Q: The target is HybE, a [NiFe]-hydrogenase assembly chaperone from Methylocystis echinoides: MNDDAARAIGAQLAEIYRRIWTVSMRDVPICNAALEVEAVGFRAYGRAAVGIVLTPWFMNLVIVDSVRESNLPAGIGAMTSVALPAGEVECVGAWLDGFGLLRACSLFSPMFDFAEMAVARTVAEEAMKALFVRPPGSESPDSPAGVGRRALLTGRLRHDEEILS

The starting design is a 71-residue minibinder: QKKKELVKEFYKKQQKETKDYRKELREILKEIMDDDPKSRSSSPRRLLKLINKYKPLMNKFDIKINKLIQQ

Backbone model:
Amino acid sequence: MNDDAARAIGAQLAEIYRRIWTVSMRDVPICNAALEVEAVGFRAYGRAAVGIVLTPWFMNLVIVDSVRESNLPAGIGAMTSVALPAGEVECVGAWLDGFGLLRACSLFSPMFDFAEMAVARTVAEEAMKALFVRPPGSESPDSPAGVGRRALLTGRLRHDEEILS
Amino acid sequence: QKKKELVKEFYKKQQKETKDYRKELREILKEIMDDDPKSRSSSPRRLLKLINKYKPLMNKFDIKINKLIQQ
């Protein structure tokens, strides 16, 4: 994975979510029509592309591995921990039609507190900075990739809403 | 139309359960916008704390809505 490939993944995700927005979501009341679809800050990190996808109904951190093997523990609905410079992020596997499997962490949903796209974009950029800058001083560990990863209850079971914490 | 009703019910539940989260988000957004501070170094840290605090709840709703939209 390199940065150009990561940006291309972000653009692909934005195109797919923009289609979902225009075809399926326009008349759904959870959508903030002041917003658009945009991929923000996609970059390579290890073997993955990491970035934020903004839509009228969510702002999600998205992680796309270049490895599509069964060593992704779960596929749809599984919780896994991803070690970022700022700490662990618990992500959930999701299937996106026309793309495949991705992992996502919901940052904000719904999006009504963002009055305009520029504010949402600024927040996404700040979130990416925060996730990729090691906290000053007192956050000593580059939290090992193993911290917290076995705390997941939802594992490979069903998409049971009670379990997806 | 059936799907539309399910999404409506999902949204009502989400709004109810995310009330505290959205209140805290609005305070951070207000600080960002009112101060117009490119140099407010505390805002990214506070935003990350908020995200981490409510992450399990937000992930739960994100999974549910994605399933509803795609099915």

Where does it sit?

A: Its two helices lie across target strand residues C105 to F108, reaching nearby helices and the loops around I30 and P110. Nothing here is measured: structures and effects on binding are all model predictions.

Q: What does M58→T do, in the binder's second helix?

A: The modelled interaction is about unchanged. Methionine rests against target S106, while the shorter threonine only grazes S106 and S109. The parent sequence, meaning the best so far, stays.

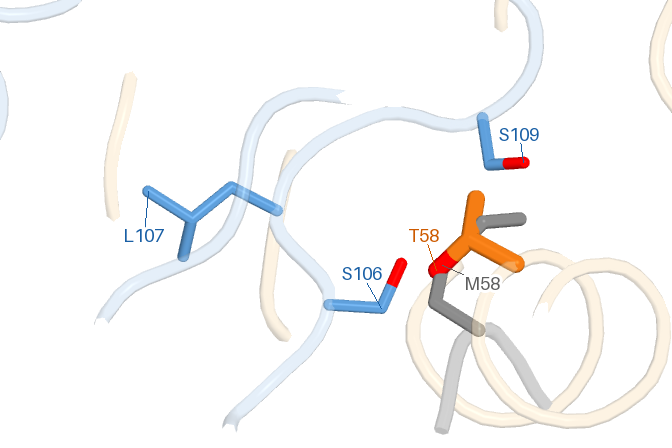
Binder M58→T, with the old side chain gray, the new one orange, and target S106, L107 and S109 blue. In every panel, a dashed line is a polar contact in that particular model; the text counts only contacts that most of the models share.

Q: And Y11→L with K67→L, one in each helix?

A: The variant performs much the same in silico and is set aside. The tyrosine ring lies against target I30, P110 and F112, whereas leucine merely brushes that patch. Position 67 has no lasting contact either way.

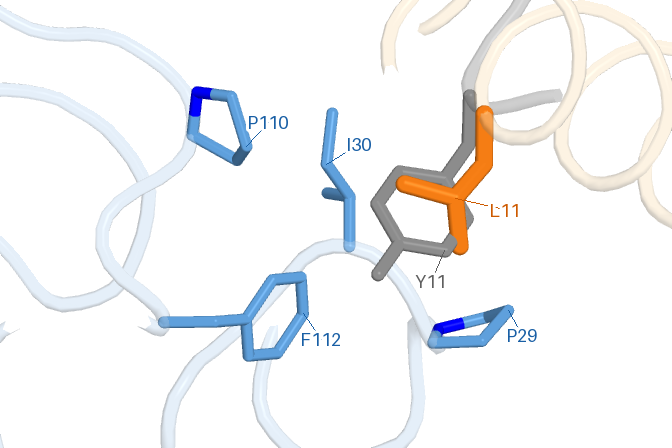
Binder Y11→L beside target P29, I30, P110 and F112.

Q: What about R45→W, early in the second helix?

A: It is about level by the score, so arginine stays. Tryptophan settles against target P135, which arginine hardly reaches, without evident benefit.

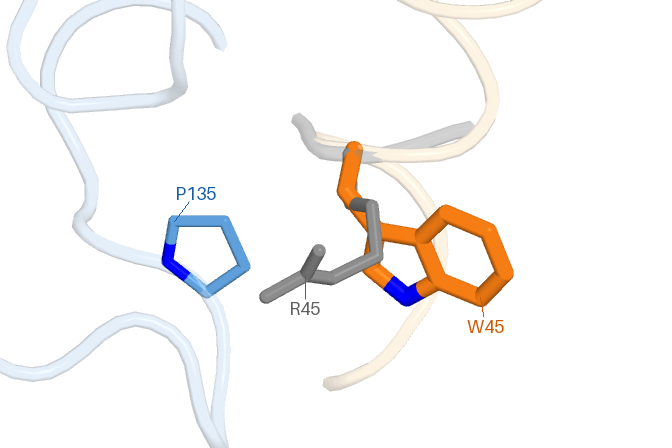
Binder R45→W near target P135, with the old binder overlaid on the new pose.

Q: And Q70→H, at that helix's far end?

A: Predicted binding hardly changes, and glutamine stays. Both residues hydrogen-bond to the backbone of target W95. Histidine also leans against it, but the binder shifts and gives up contacts elsewhere.

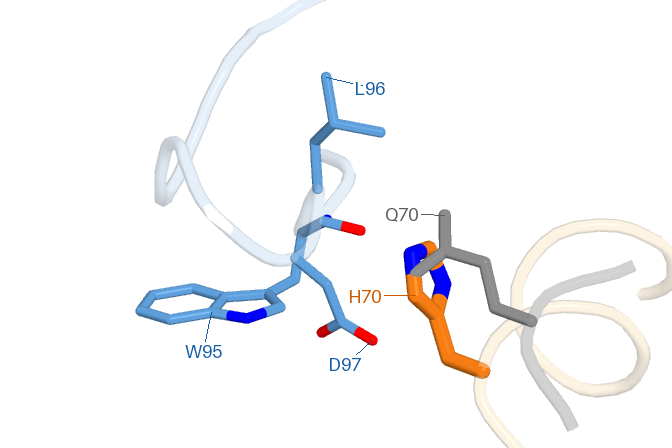
Binder Q70→H beside target W95, L96 and D97.

Q: What happens with K55→Q and D62→S, both in the second helix?

A: This variant is predicted to bind far more tightly and becomes the parent sequence. Lysine lies against target E90 and C105; glutamine keeps C105 and hydrogen-bonds to the E90 backbone. Serine loses aspartate's hydrogen bond to target N60. The binder shifts, bringing its F10 onto target I30. A neutral amide may suit the exposed strand backbone, or a smaller residue at 62 may ease the fit, but neither substitution is isolated.

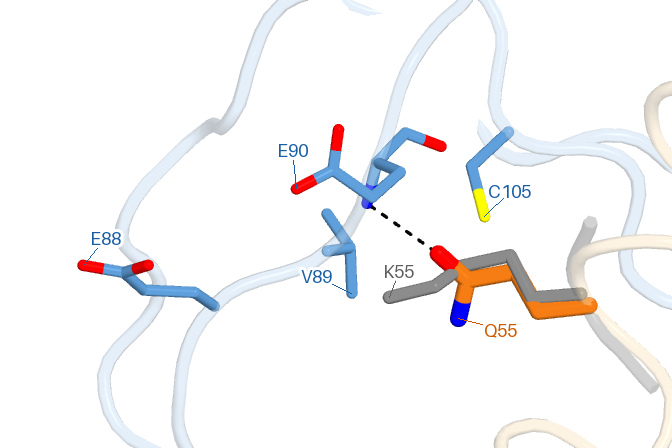
Binder K55→Q beside target E88, V89, E90 and C105.

Q: How does M58→Q fare on this parent sequence?

A: It underperforms in silico and is dropped. Methionine now spans target S106 to S109, including hydrophobic L107 and F108. Glutamine keeps S106 and bonds to the S109 backbone, but leaves the hydrophobic pair. Methionine's broader role here may explain why replacing it costs more than in the starting design.

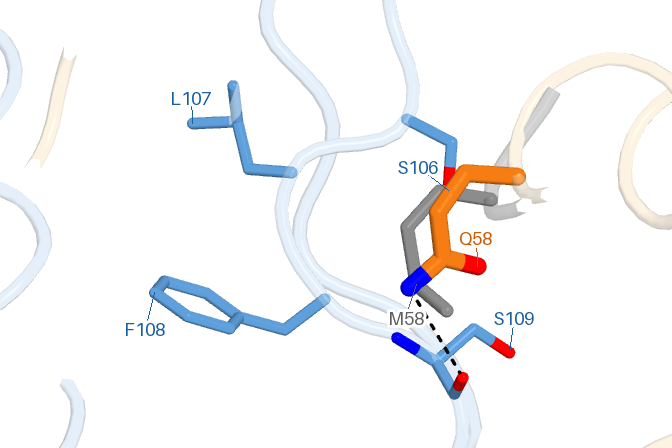
Binder M58→Q beside target S106, L107, F108 and S109.

Q: What about Y11→K, Q14→A, M33→L and D34→S, along the first helix?

A: The modelled interaction gets much weaker, so none is kept. Lysine still reaches tyrosine's patch, but alanine cannot make glutamine's hydrogen bond to target S109. Position 33 moves from target V119 to T122, and 34 stays out of contact. The lost bond may matter, though the pose also shifts.

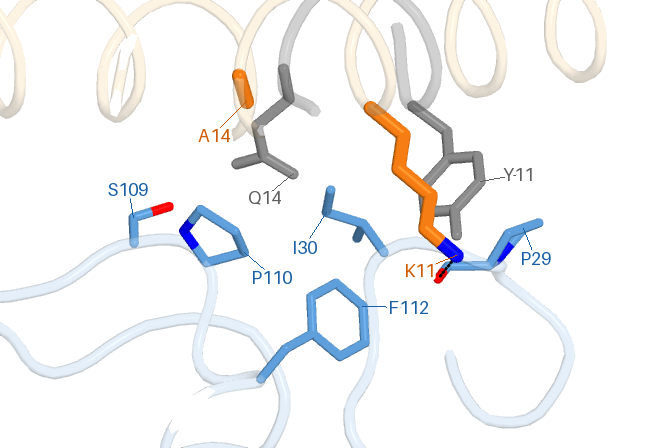
Binder Y11→K and Q14→A with target P29, I30, S109, P110 and F112.

Q: And Y21→F in the first helix with I51→M in the second?

A: The pair is far inferior by the score and is discarded. Without its hydroxyl, residue 21 loses a hydrogen bond to the target S109 backbone. Methionine keeps target L107 and adds C105 and L131, but both positions let go of target F108. Even conservative substitutions can apparently unsettle this hydrophobic centre.

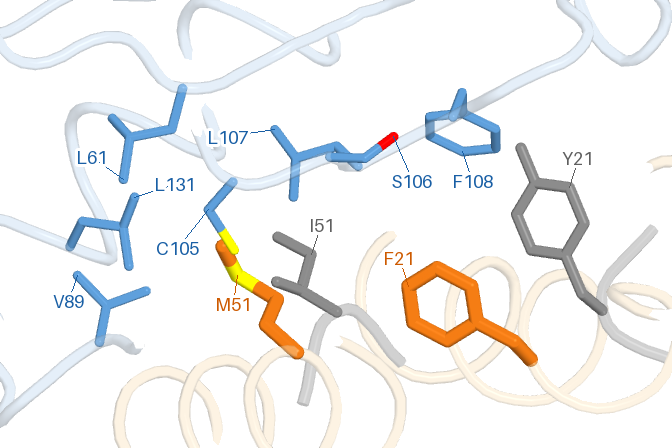
Binder I51→M and Y21→F among target residues including C105, L107, F108 and L131.

Q: What comes of L29→E, P44→E, L48→M and L50→Y?

A: The variant is predicted to bind far more weakly and is dropped. In the parent sequence, these residues from both helices cover a largely nonpolar target surface including F108, F114, A130 and L131. No reliable pose emerges, so the new contacts are unknown. Glutamate at 29 plausibly suits neither target F114 nor the like-charged D113.

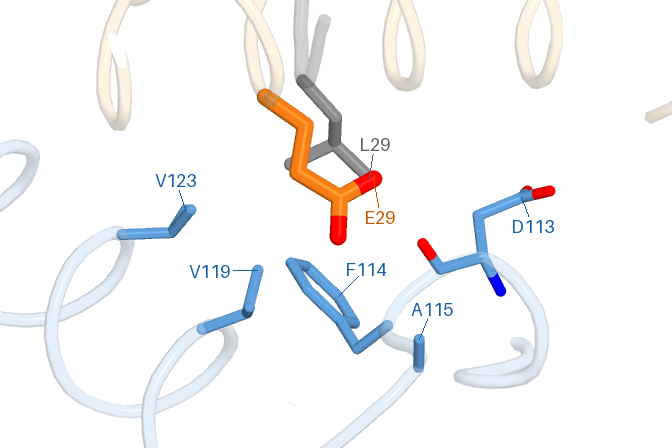
Binder L29→E with target D113, F114, A115, V119 and V123.

Q: And L25→F, in the first helix?

A: It outperforms in silico and becomes the parent sequence. Leucine touches target F108 and F114; phenylalanine reaches L107, F108 and V123. The larger ring probably fills the hydrophobic space between strand and helix better. As the pose adjusts, binder T18 gains a hydrogen bond to the target S109 backbone.

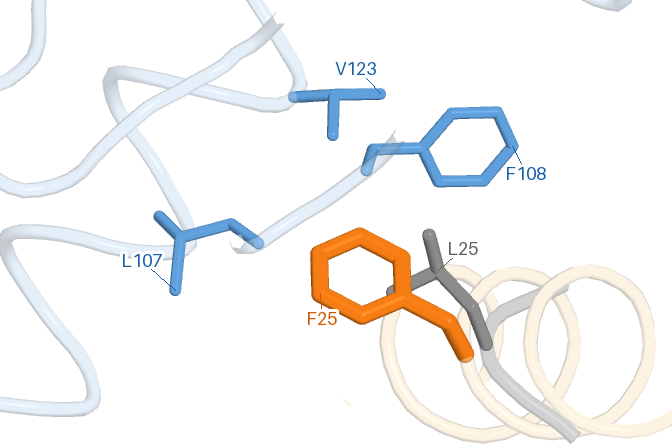
Binder L25→F with target L107, F108 and V123, the old binder overlaid on the new pose.

Q: What about Y11→K, Q14→A, P44→R and N52→F?

A: The modelled interaction gets weaker, and the parent sequence stands. Lysine retains only target F112 from tyrosine's patch, and alanine again loses the bond to target S109. In the second helix, arginine leaves target A130 and V133 for a salt bridge with E126, close to positively charged K129. Phenylalanine trades hydrogen bonds to the target E88 and E90 backbone for contact with G87 and V89. Any of these could contribute.

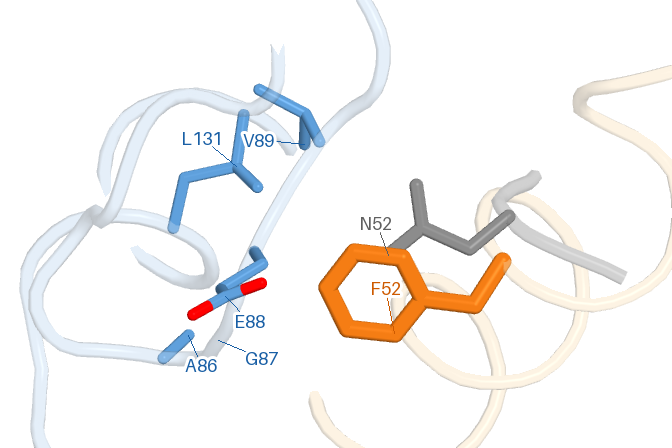
Binder N52→F with target A86 to V89 and L131, the old binder overlaid on the new pose.

Q: And T18→H, P44→M, R45→I and L48→N?

A: This variant underperforms greatly in silico and is dropped. In the parent sequence, binder T18 bonds to the target S109 backbone, positions 44 and 48 meet the target around A130 and V89, and 45 is scarcely involved. The variant cannot be placed with confidence, so contacts cannot identify the cause.

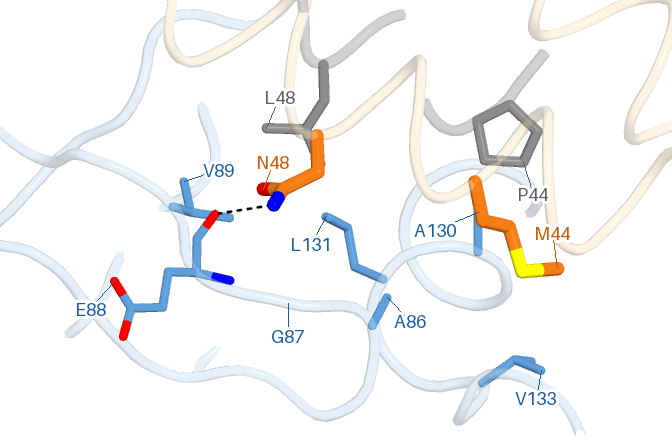
Binder L48→N and P44→M with target A86 to V89, A130, L131 and V133.

Q: How about Q15→K with S62→N?

A: Predicted binding is about the same, and neither is adopted. Position 15, in the first helix, only skims target P110 either way. Asparagine reaches further than serine and hydrogen-bonds to target N60, with no visible payoff.

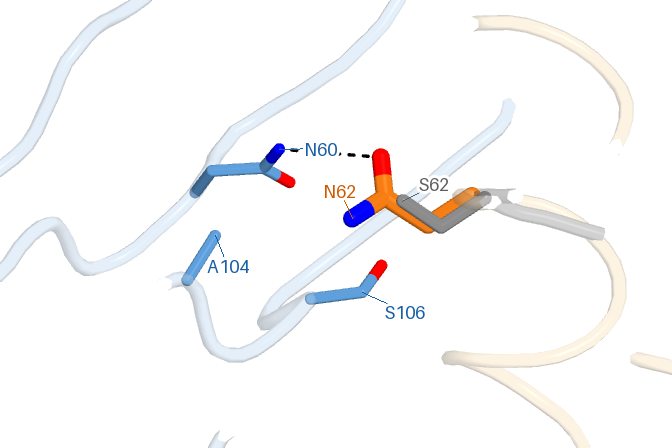
Binder S62→N beside target N60, A104 and S106.

Q: What does R22→K do, in the first helix?

A: It is predicted to bind far more weakly, so arginine stays. Both touch target F108, but lysine bonds to the S109 backbone instead of forming a salt bridge with D113, and binder T18 loses its own bond to that backbone. Charge alone seems insufficient: arginine's reach and broad guanidinium group probably matter.

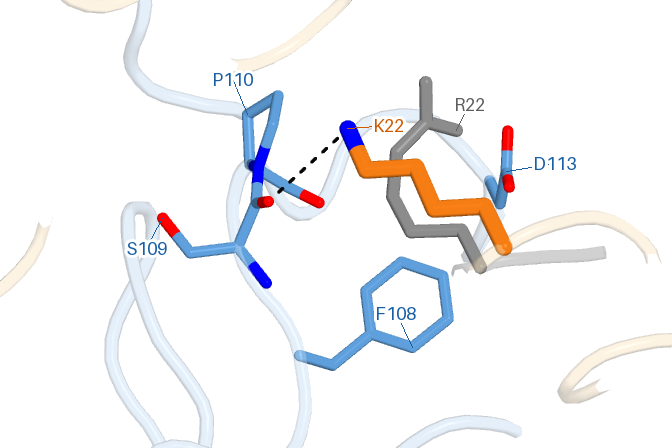
Binder R22→K beside target F108, S109, P110 and D113.

Q: And F25→Y with S62→K?

A: The variant is inferior by the score and is set aside. Tyrosine keeps target L107 and F108 but loses V123, while lysine, like serine, makes only glancing contact around target N60. A hydroxyl may be unwelcome in the nonpolar space at 25, though lysine could share the blame.

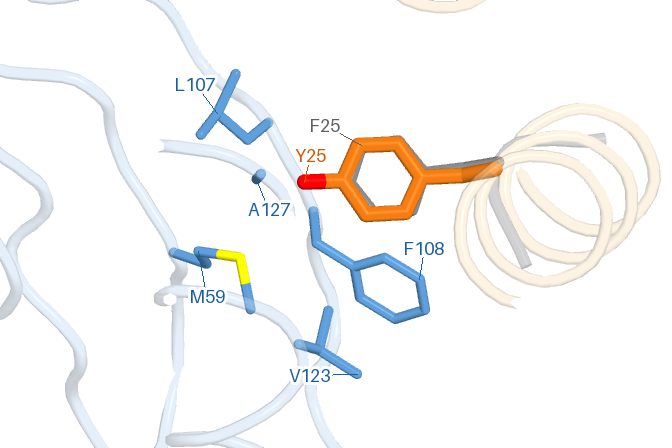
Binder F25→Y with target M59, L107, F108, V123 and A127.

Q: What about V7→A, Q15→K, S43→G and K49→E?

A: The modelled interaction gets stronger, and all four enter the parent sequence. Early in the first helix, alanine meets target P29 in place of valine's partner V28. Position 15 stays marginal, and 43 and 49, in the second helix, have no persistent target contact before or after. Elsewhere, binder K4 regains a salt bridge with target D27, and binder L47 and I65 meet target A127 and F58. The benefit may be indirect, and no single substitution can claim it.

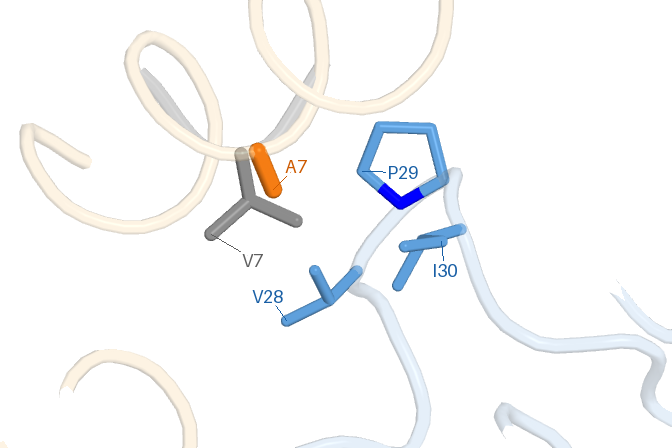
Binder V7→A beside target V28, P29 and I30.

Q: And Q14→S, L29→Q, L48→K and N66→I?

A: The variant is far inferior by the score and is dropped. The shorter serine loses the hydrogen bond to target S109, and polar glutamine leaves leucine's place on target V123 and E126 for V119. Lysine moves from target G87 to bond with the A86 backbone, and isoleucine, late in the second helix, firms up contact with target F58. In the shifted pose, the losses seem to outweigh these gains.

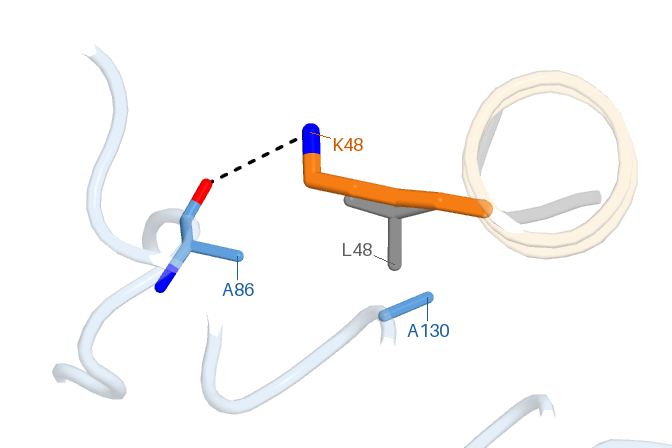
Binder L48→K with target A86 and A130, the old binder overlaid on the new pose.

Q: What does S62→N do alone?

A: It roughly ties in silico, so serine stays. Asparagine bonds to target N60 and rests on S106, both of which serine only grazes. The new bond may simply replace one with water.

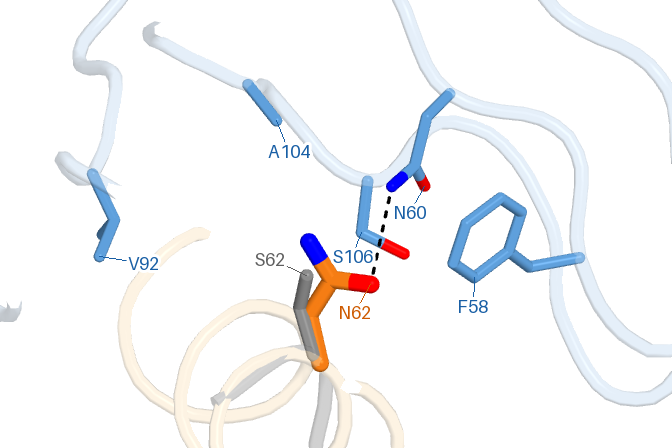
Binder S62→N with target F58, N60, V92, A104 and S106.

Q: Which design is best overall?

A: The one carrying V7→A, Q15→K, L25→F, S43→G, K49→E, K55→Q and D62→S. It has a confidently modelled interface and is predicted to bind far more tightly than the start: QKKKELAKEFYKKQKKETKDYRKEFREILKEIMDDDPKSRSSGPRRLLELINKYQPLMNKFSIKINKLIQQ

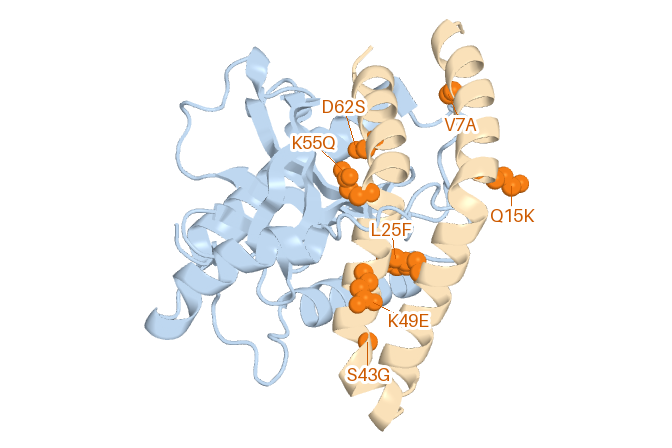
The final complex, with the target pale blue, the binder pale orange, and side chains that differ from the start as orange spheres.

Q: What does this target want from a binder?

A: The predictions favor hydrophobic cover over target L107, F108 and V123, edged by well-placed polar groups. Single substitutions support binder phenylalanine at 25, methionine at 58, and arginine at 22 facing target D113. Grouped substitutions suggest, less certainly, glutamine at 55 with serine at 62, hydrogen-bonding side chains at binder Q14, T18, Y21 and N52, and nonpolar ones at 29, 44, 48 and 51.

They disfavor lysine at 22, glutamine at 58, and combinations that remove hydrogen bonds to target S109 or put polar groups at binder positions 25 or 29. Extra contacts from binder positions 45, 62 or 70 bring no predicted gain by themselves.